Mutating a minibinder against Pam3 gp18

The target is the cyanophage baseplate Pam3 plug gp18 domain-containing protein from Acetobacter.

Target sequence: MSTSSSSSGGTADLVMIPLASTAAQMLRVTLSGQSIQIAVRQRSTGLYADFWLANTRLLSGVLCQDRTWLVRDEAIGLPGDFTFADTQGTQDPTYDGLGSRYLLLYRAGWT

Starting binder: SDVLKSIRIEKDGKTYLAYAYKIDVKGQIFYFFVIKLEDEPDKPVFVAEKMPITEEEAIEAFKEVIKEQLGVEVSNEDLQ

Backbone model:
């Protein structure tokens, strides 16, 4: 009949991934105990991201949108998901606000 | 605005801006905290790794983060 709806909102840990305000960058971070590489590139149509687990590229060319999960599929093999959040509105991220206005956030695990 | 609470703290000749955010990502609610220098807004001093469950827990965690990082005790009345 009724389903269990008592989810614990805010239970997932978020990690902010520091970014530079530049049109192209690549960084390596340890997330969930694993080496993750992230490339972020500004194009005329938007900001795009690529993801590696260690040195294996698992996802490429993902359009970065405000409050929108980038990976969305556990089967891709990343240990969690990523989203951008505009701290001043709801705009999709652009390179000139990376690291301050537009924060890249990581949520460990899959739900 | 995603800002749940904020505070401006002056300490040791520096001005810090601290924010507690509540964001909704496709129906999931998250809370996180940012402390940054007013003069260097592009370089956060701290981003919290403690994720509370409720708004009340988030506010308490925010005050604890400020105390841990800046050594300043704040009350709910100090938060904006």
């Amino acid at each position: 009949m009724s389903t269990s709806s008592s989810s614990s909102g805010g239970t997932a840990d978020l990690v902010m991934i520091p970014l530079a305000s530049t049109a192209a960058q690549m960084l390596r971070v340890t997330l969930s105990g694993q080496s993750i590489q992230i490339a972020v590139r500004q194009r005329s149509t938007g900001l795009y991201a690529d993801f590696w687990l260690a040195n294996t590229r698992l996802l490429s060319g993902v359009l970065c949108q405000d409050r929108t999960w980038l990976v969305r599929d556990e089967a891709i093999g990343l240990p969690g998901d990523f989203t951008f959040a505009d701290t001043q509105g709801t705009q999709d991220p652009t390179y000139d606000g990376l690291g301050s206005r537009y924060l890249l956030l990581y949520r460990a695990g899959w739900t | 605005s995603d800002v749940l609470k904020s505070i401006r703290i002056e300490k040791d000749g520096k001005t810090y801006l601290a924010y507690a955010y509540k964001i909704d990502v496709k129906g999931q609610i998250f809370y996180f905290f940012v402390i940054k220098l007013e003069d260097e807004p592009d370089k956060p001093v701290f981003v919290a790794e403690k994720m509370p469950i409720t708004e009340e827990e988030a506010i308490e965690a925010f005050k604890e983060v400020i105390k841990e990082q800046l050594g300043v005790e704040v009350s709910n009345e100090d938060l904006q």

Every structure and outcome here is a computer prediction, not a laboratory measurement.

1. Problem: What does F32E, in the binder's third strand, do to the starting design? Solution: Predicted affinity decreases. F32 rests against the target's L14, L103 and L105, whereas the mutant cannot be placed reliably. A charged side chain probably suits this leucine patch poorly. The start remains the current lead.

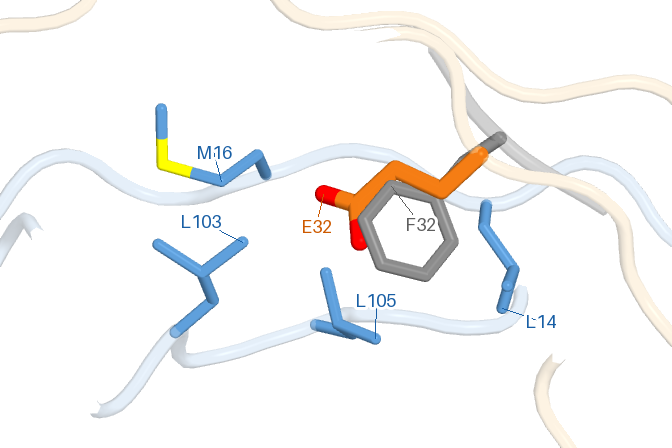
F32E, with the old side chain gray, the new one orange and target residues L14, M16, L103 and L105 blue. The close-ups each come from a single predicted structure, whose polar contacts are dashed; a bond that most other predictions lack is treated as absent in the text.

2. Problem: How does V25A, in the binder's second strand, fare? Solution: It decreases predicted affinity, so valine stays. V25 nestles among the target's R67, W69 and T83, and with alanine no dependable binding mode emerges. A lone methyl group may be too small to fill the site.

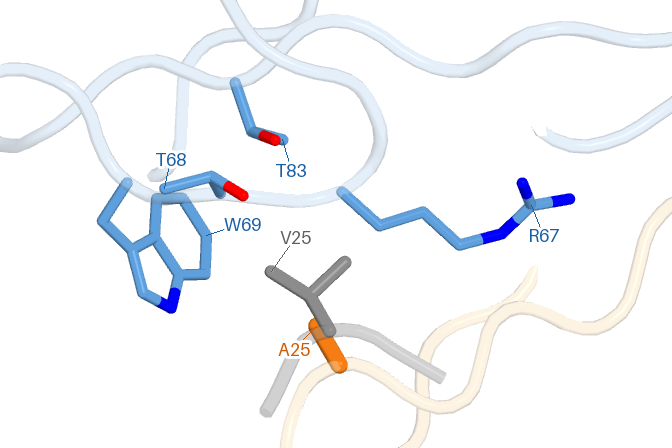
V25A beside target residues R67, T68, W69 and T83.

3. Problem: What follows from E49G, in the binder's fourth strand? Solution: Predicted affinity increases greatly, and this mutant becomes the current lead. E49 only grazes target D13, but G49 forms a backbone-to-backbone hydrogen bond with target L14. Removing the side chain plausibly lets the two strands pair, and may also ease repulsion from D13.

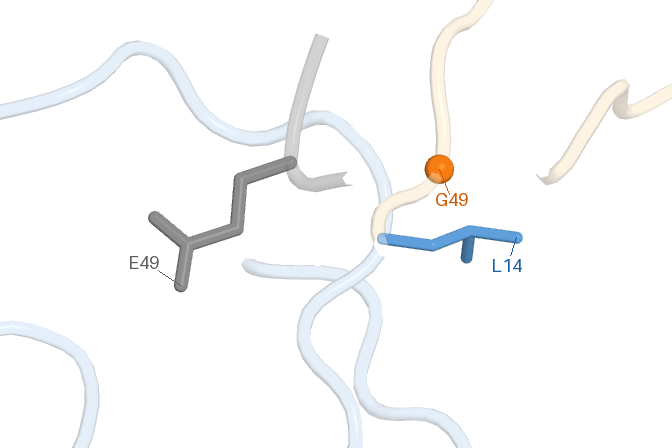
E49G next to target residue L14.

4. Problem: What happens with I23W, in the binder's second strand? Solution: Predicted affinity decreases sharply, and isoleucine is retained. Both side chains touch target R67, and tryptophan also reaches A85 and L105. However, binder F32 loses target A85 and binder K26 loses target T68, suggesting that the bulky ring displaces its neighbours.

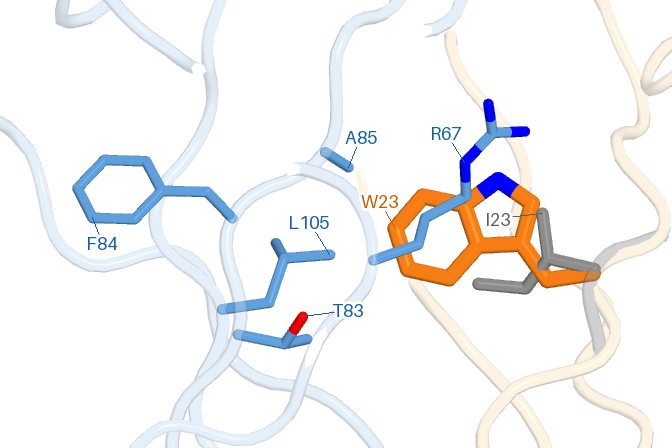
I23W among target residues R67, A85 and L105.

5. Problem: How does the binder respond to the loop mutation K26E? Solution: Predicted affinity increases, and E26 is carried forward. Like lysine, glutamate lies against the target's T68 and W69, but it adds a hydrogen bond to the W69 backbone and a salt bridge with R72. An acid likely complements that arginine better than another positive charge does.

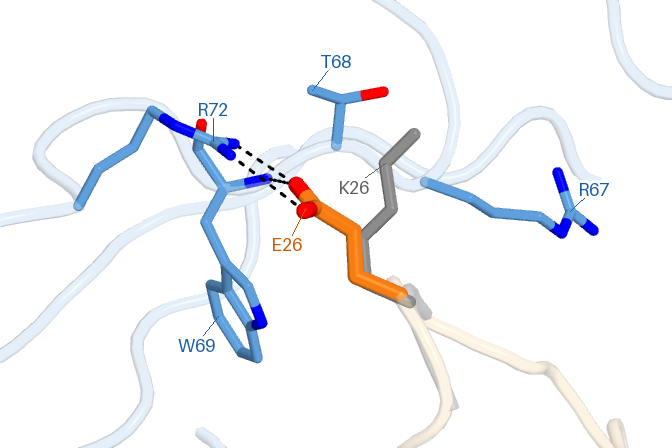
K26E with target residues T68, W69 and R72.

6. Problem: What about A48K+P52G, in the binder's fourth strand and the following loop? Solution: The pair increases predicted affinity and joins the current lead. K48, like alanine, only skims the target, while G52 makes a backbone hydrogen bond to target T11 that proline lacks. Binder K50 also gains a salt bridge with target D13, and binder Q28 a hydrogen bond to target W69. Neither mutation can be credited separately.

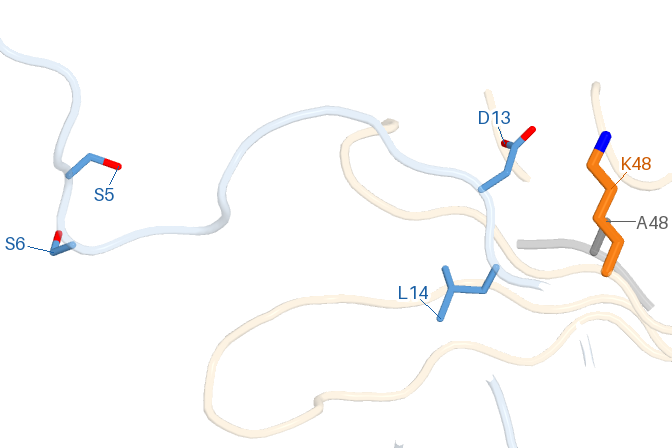
A48K near target residues D13 and L14.

7. Problem: Where does P44H+M51N, in a binder loop and the fourth strand, take the design? Solution: Predicted affinity decreases, and both mutations are dropped. H44 gives up proline's contact with target S100. M51 bonds to the backbone of target A12 and lies against A12, L14 and R107, whereas N51 merely brushes A12. Either loss could be responsible.

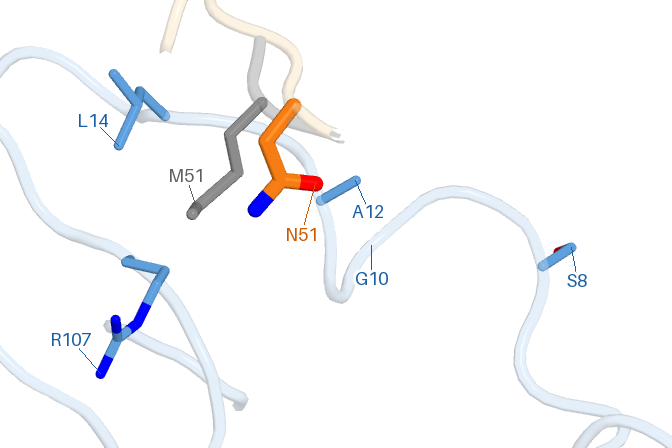
M51N alongside target residues A12, L14 and R107.

8. Problem: What is the effect of Q28D, in the binder's third strand? Solution: Predicted affinity holds about level, so Q28 stays. Glutamine hydrogen-bonds to the target's W69 and R107; aspartate keeps the W69 bond and forms a salt bridge with R107. This may simply exchange one polar interaction for another of similar worth.

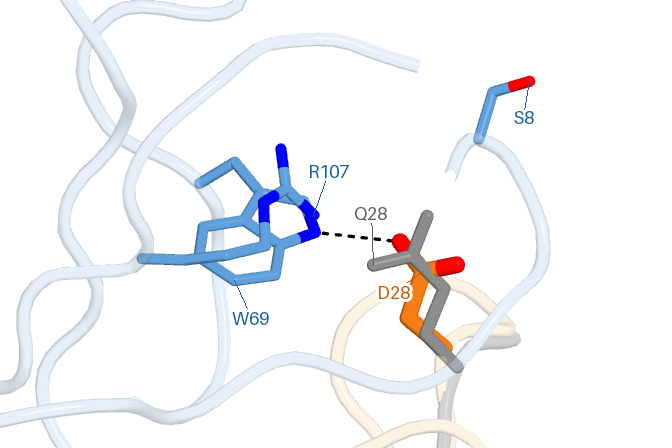
Q28D with target residues W69 and R107.

9. Problem: How does E26H+G49I, in a binder loop and the fourth strand, compare with the current lead? Solution: There is a large decrease in predicted affinity, and the pair is discarded. The mutant has no trustworthy placement. Histidine lacks the negative charge that pairs with target R72, and isoleucine might obstruct the backbone bond to target L14, but their effects cannot be separated.

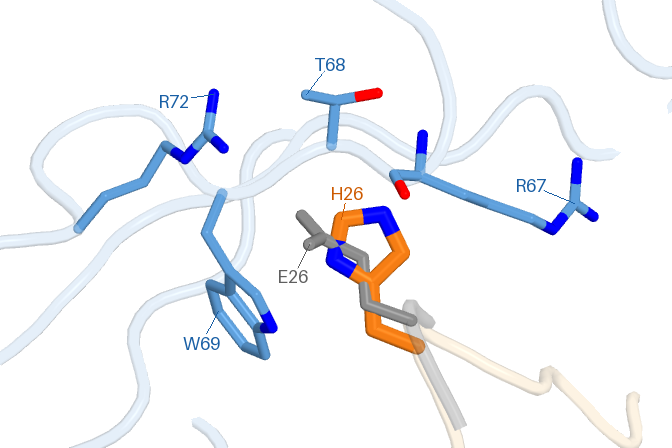
E26H near target residues T68, W69 and R72.

10. Problem: What does K50G do in the binder's fourth strand? Solution: It decreases predicted affinity, so lysine remains. The salt bridge to target D13 disappears, leaving only glancing contact with A12 and L14, and binder M51 slips off target L14. Lost charge pairing and a looser strand could both contribute.

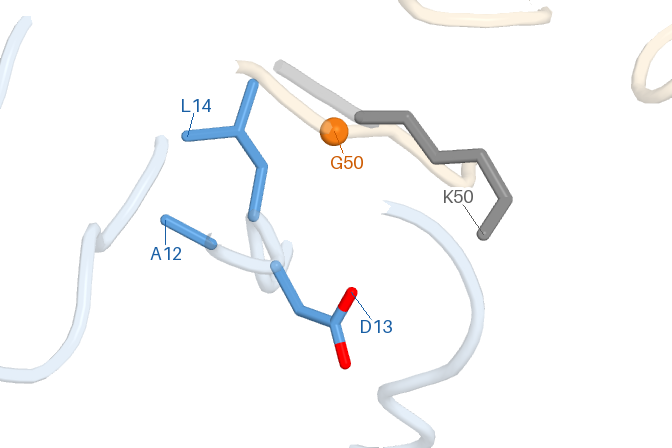
K50G beside target residues A12, D13 and L14.

11. Problem: What comes of Y21A, in the binder's second strand? Solution: Predicted affinity decreases steeply, and tyrosine is kept. Y21 leans on target T87, while alanine makes no lasting contact. Binder F32 also loses the target's A85, L103 and L105, so the tyrosine may help hold that patch together.

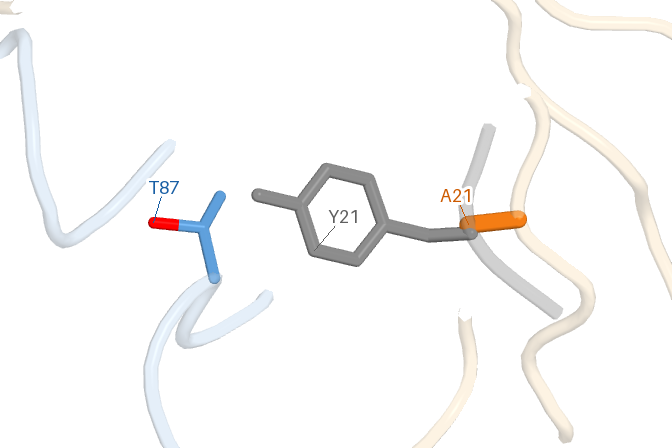
Y21A next to target residue T87.

12. Problem: How does I23W+V47M, in the binder's second and fourth strands, perform? Solution: Predicted affinity decreases greatly, and neither mutation is adopted. M47 touches the target's M16 and L103, just as valine does. W23 spreads beyond target R67 onto A85, T87 and L105, while binder F32 loses A85 and T87. Given the result for I23W alone, crowding by tryptophan is the likelier cause.

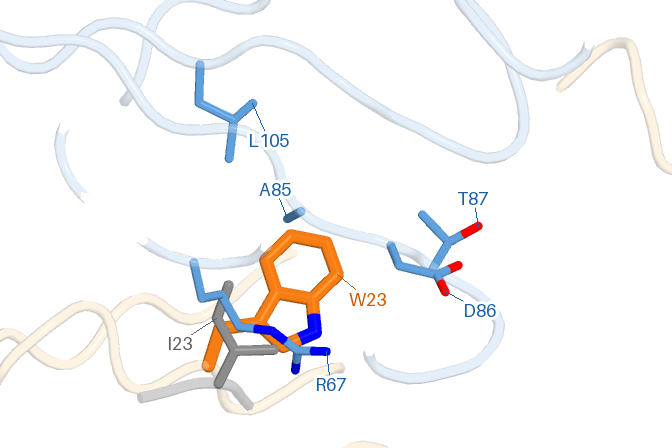
I23W among target residues R67, A85, T87 and L105.

13. Problem: What happens with the binder loop mutation E26L? Solution: A large decrease in predicted affinity leaves E26 in place. Leucine's side chain can replace neither the salt bridge to target R72 nor the hydrogen bond to target W69, and the mutant's position becomes uncertain. Since lysine does permit a defined complex, the site may need polarity as well as preferring an acid.

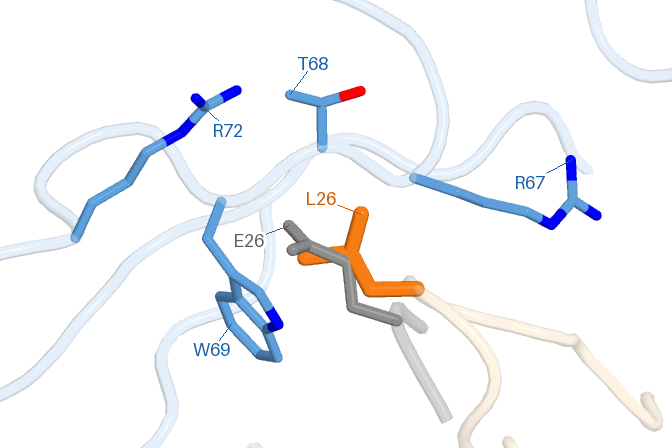
E26L beside target residues T68, W69 and R72.

14. Problem: What results from F30I, in the binder's third strand? Solution: Predicted affinity increases strongly, making this the current lead. Isoleucine retains phenylalanine's contacts with the target's L14 and W69 but not T83, and binder Q28 loses its hydrogen bond to target R107. These contacts do not explain the gain; perhaps a smaller, beta-branched residue sits more comfortably in this strand.

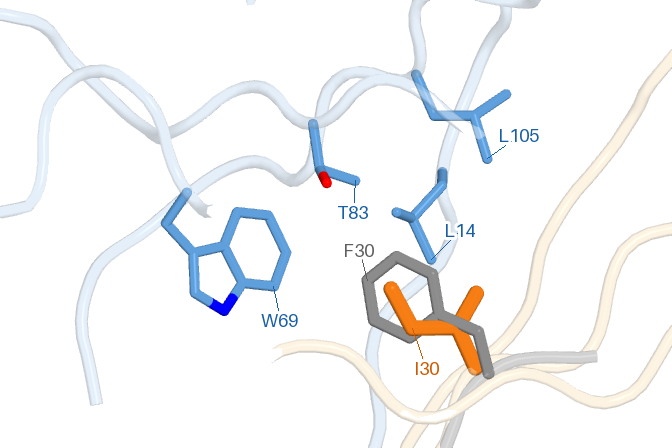
F30I among target residues L14, W69, T83 and L105.

15. Problem: How does Q28M, in the binder's third strand, fare? Solution: Predicted affinity is essentially unchanged, and glutamine stays. Methionine still lies against target W69 but loses the hydrogen bond, while binder K48 gains a salt bridge with target D13. The changes may offset each other, or both may matter little.

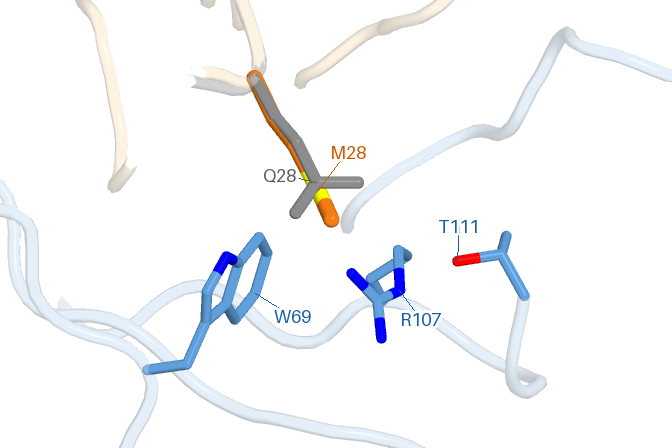
Q28M near target residues W69 and R107.

16. Problem: What does the binder loop mutation I53M do? Solution: It leaves predicted affinity about the same and is not kept. Isoleucine scarcely reaches target T11, and methionine finds no consistent partner, so this position seems peripheral.

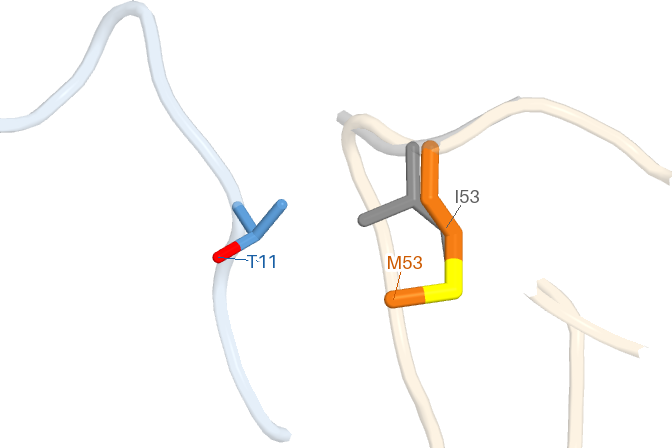
I53M with target residue T11.

The best design overall carries K26E+F30I+A48K+E49G+P52G. Its interface is confidently modelled, and its predicted affinity is far above that of the start.

Final binder: SDVLKSIRIEKDGKTYLAYAYKIDVEGQIIYFFVIKLEDEPDKPVFVKGKMGITEEEAIEAFKEVIKEQLGVEVSNEDLQ

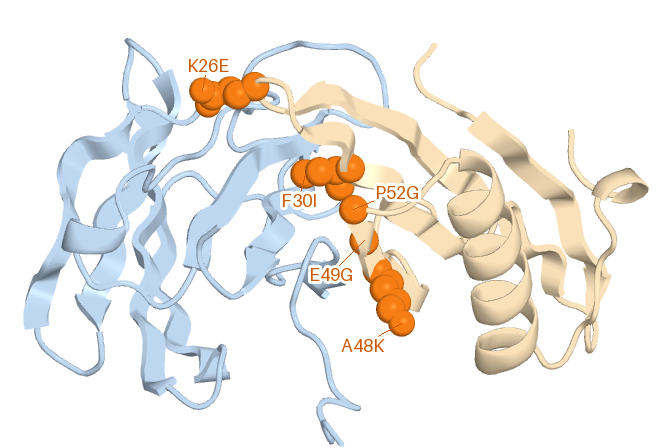
The whole final complex, with the target pale blue, the binder pale orange and side chains that differ from the start as orange spheres.

The predictions favor a hydrophobic binder face with carefully sized side chains: V25 and I30 against target W69, I30 also against target L14, and F32 on the target's L103 and L105. Binder Y21 and I23 flank this face, touching target T87 and R67 respectively. Along the edge, the predictions favor backbone pairing of binder G49 and M51 with target L14 and A12, plus two charge pairs: binder E26 with target R72, and binder K50 with target D13. Binder K48 and G52 help when introduced together, while positions 28 and 53 tolerate the substitutions tried.

The modelled results argue against an acid at binder position 32, alanine at 21 or 25, tryptophan at 23, leucine at 26 and glycine at 50. Against this target, side chains that fit together appear to matter more than side chains that simply touch more residues.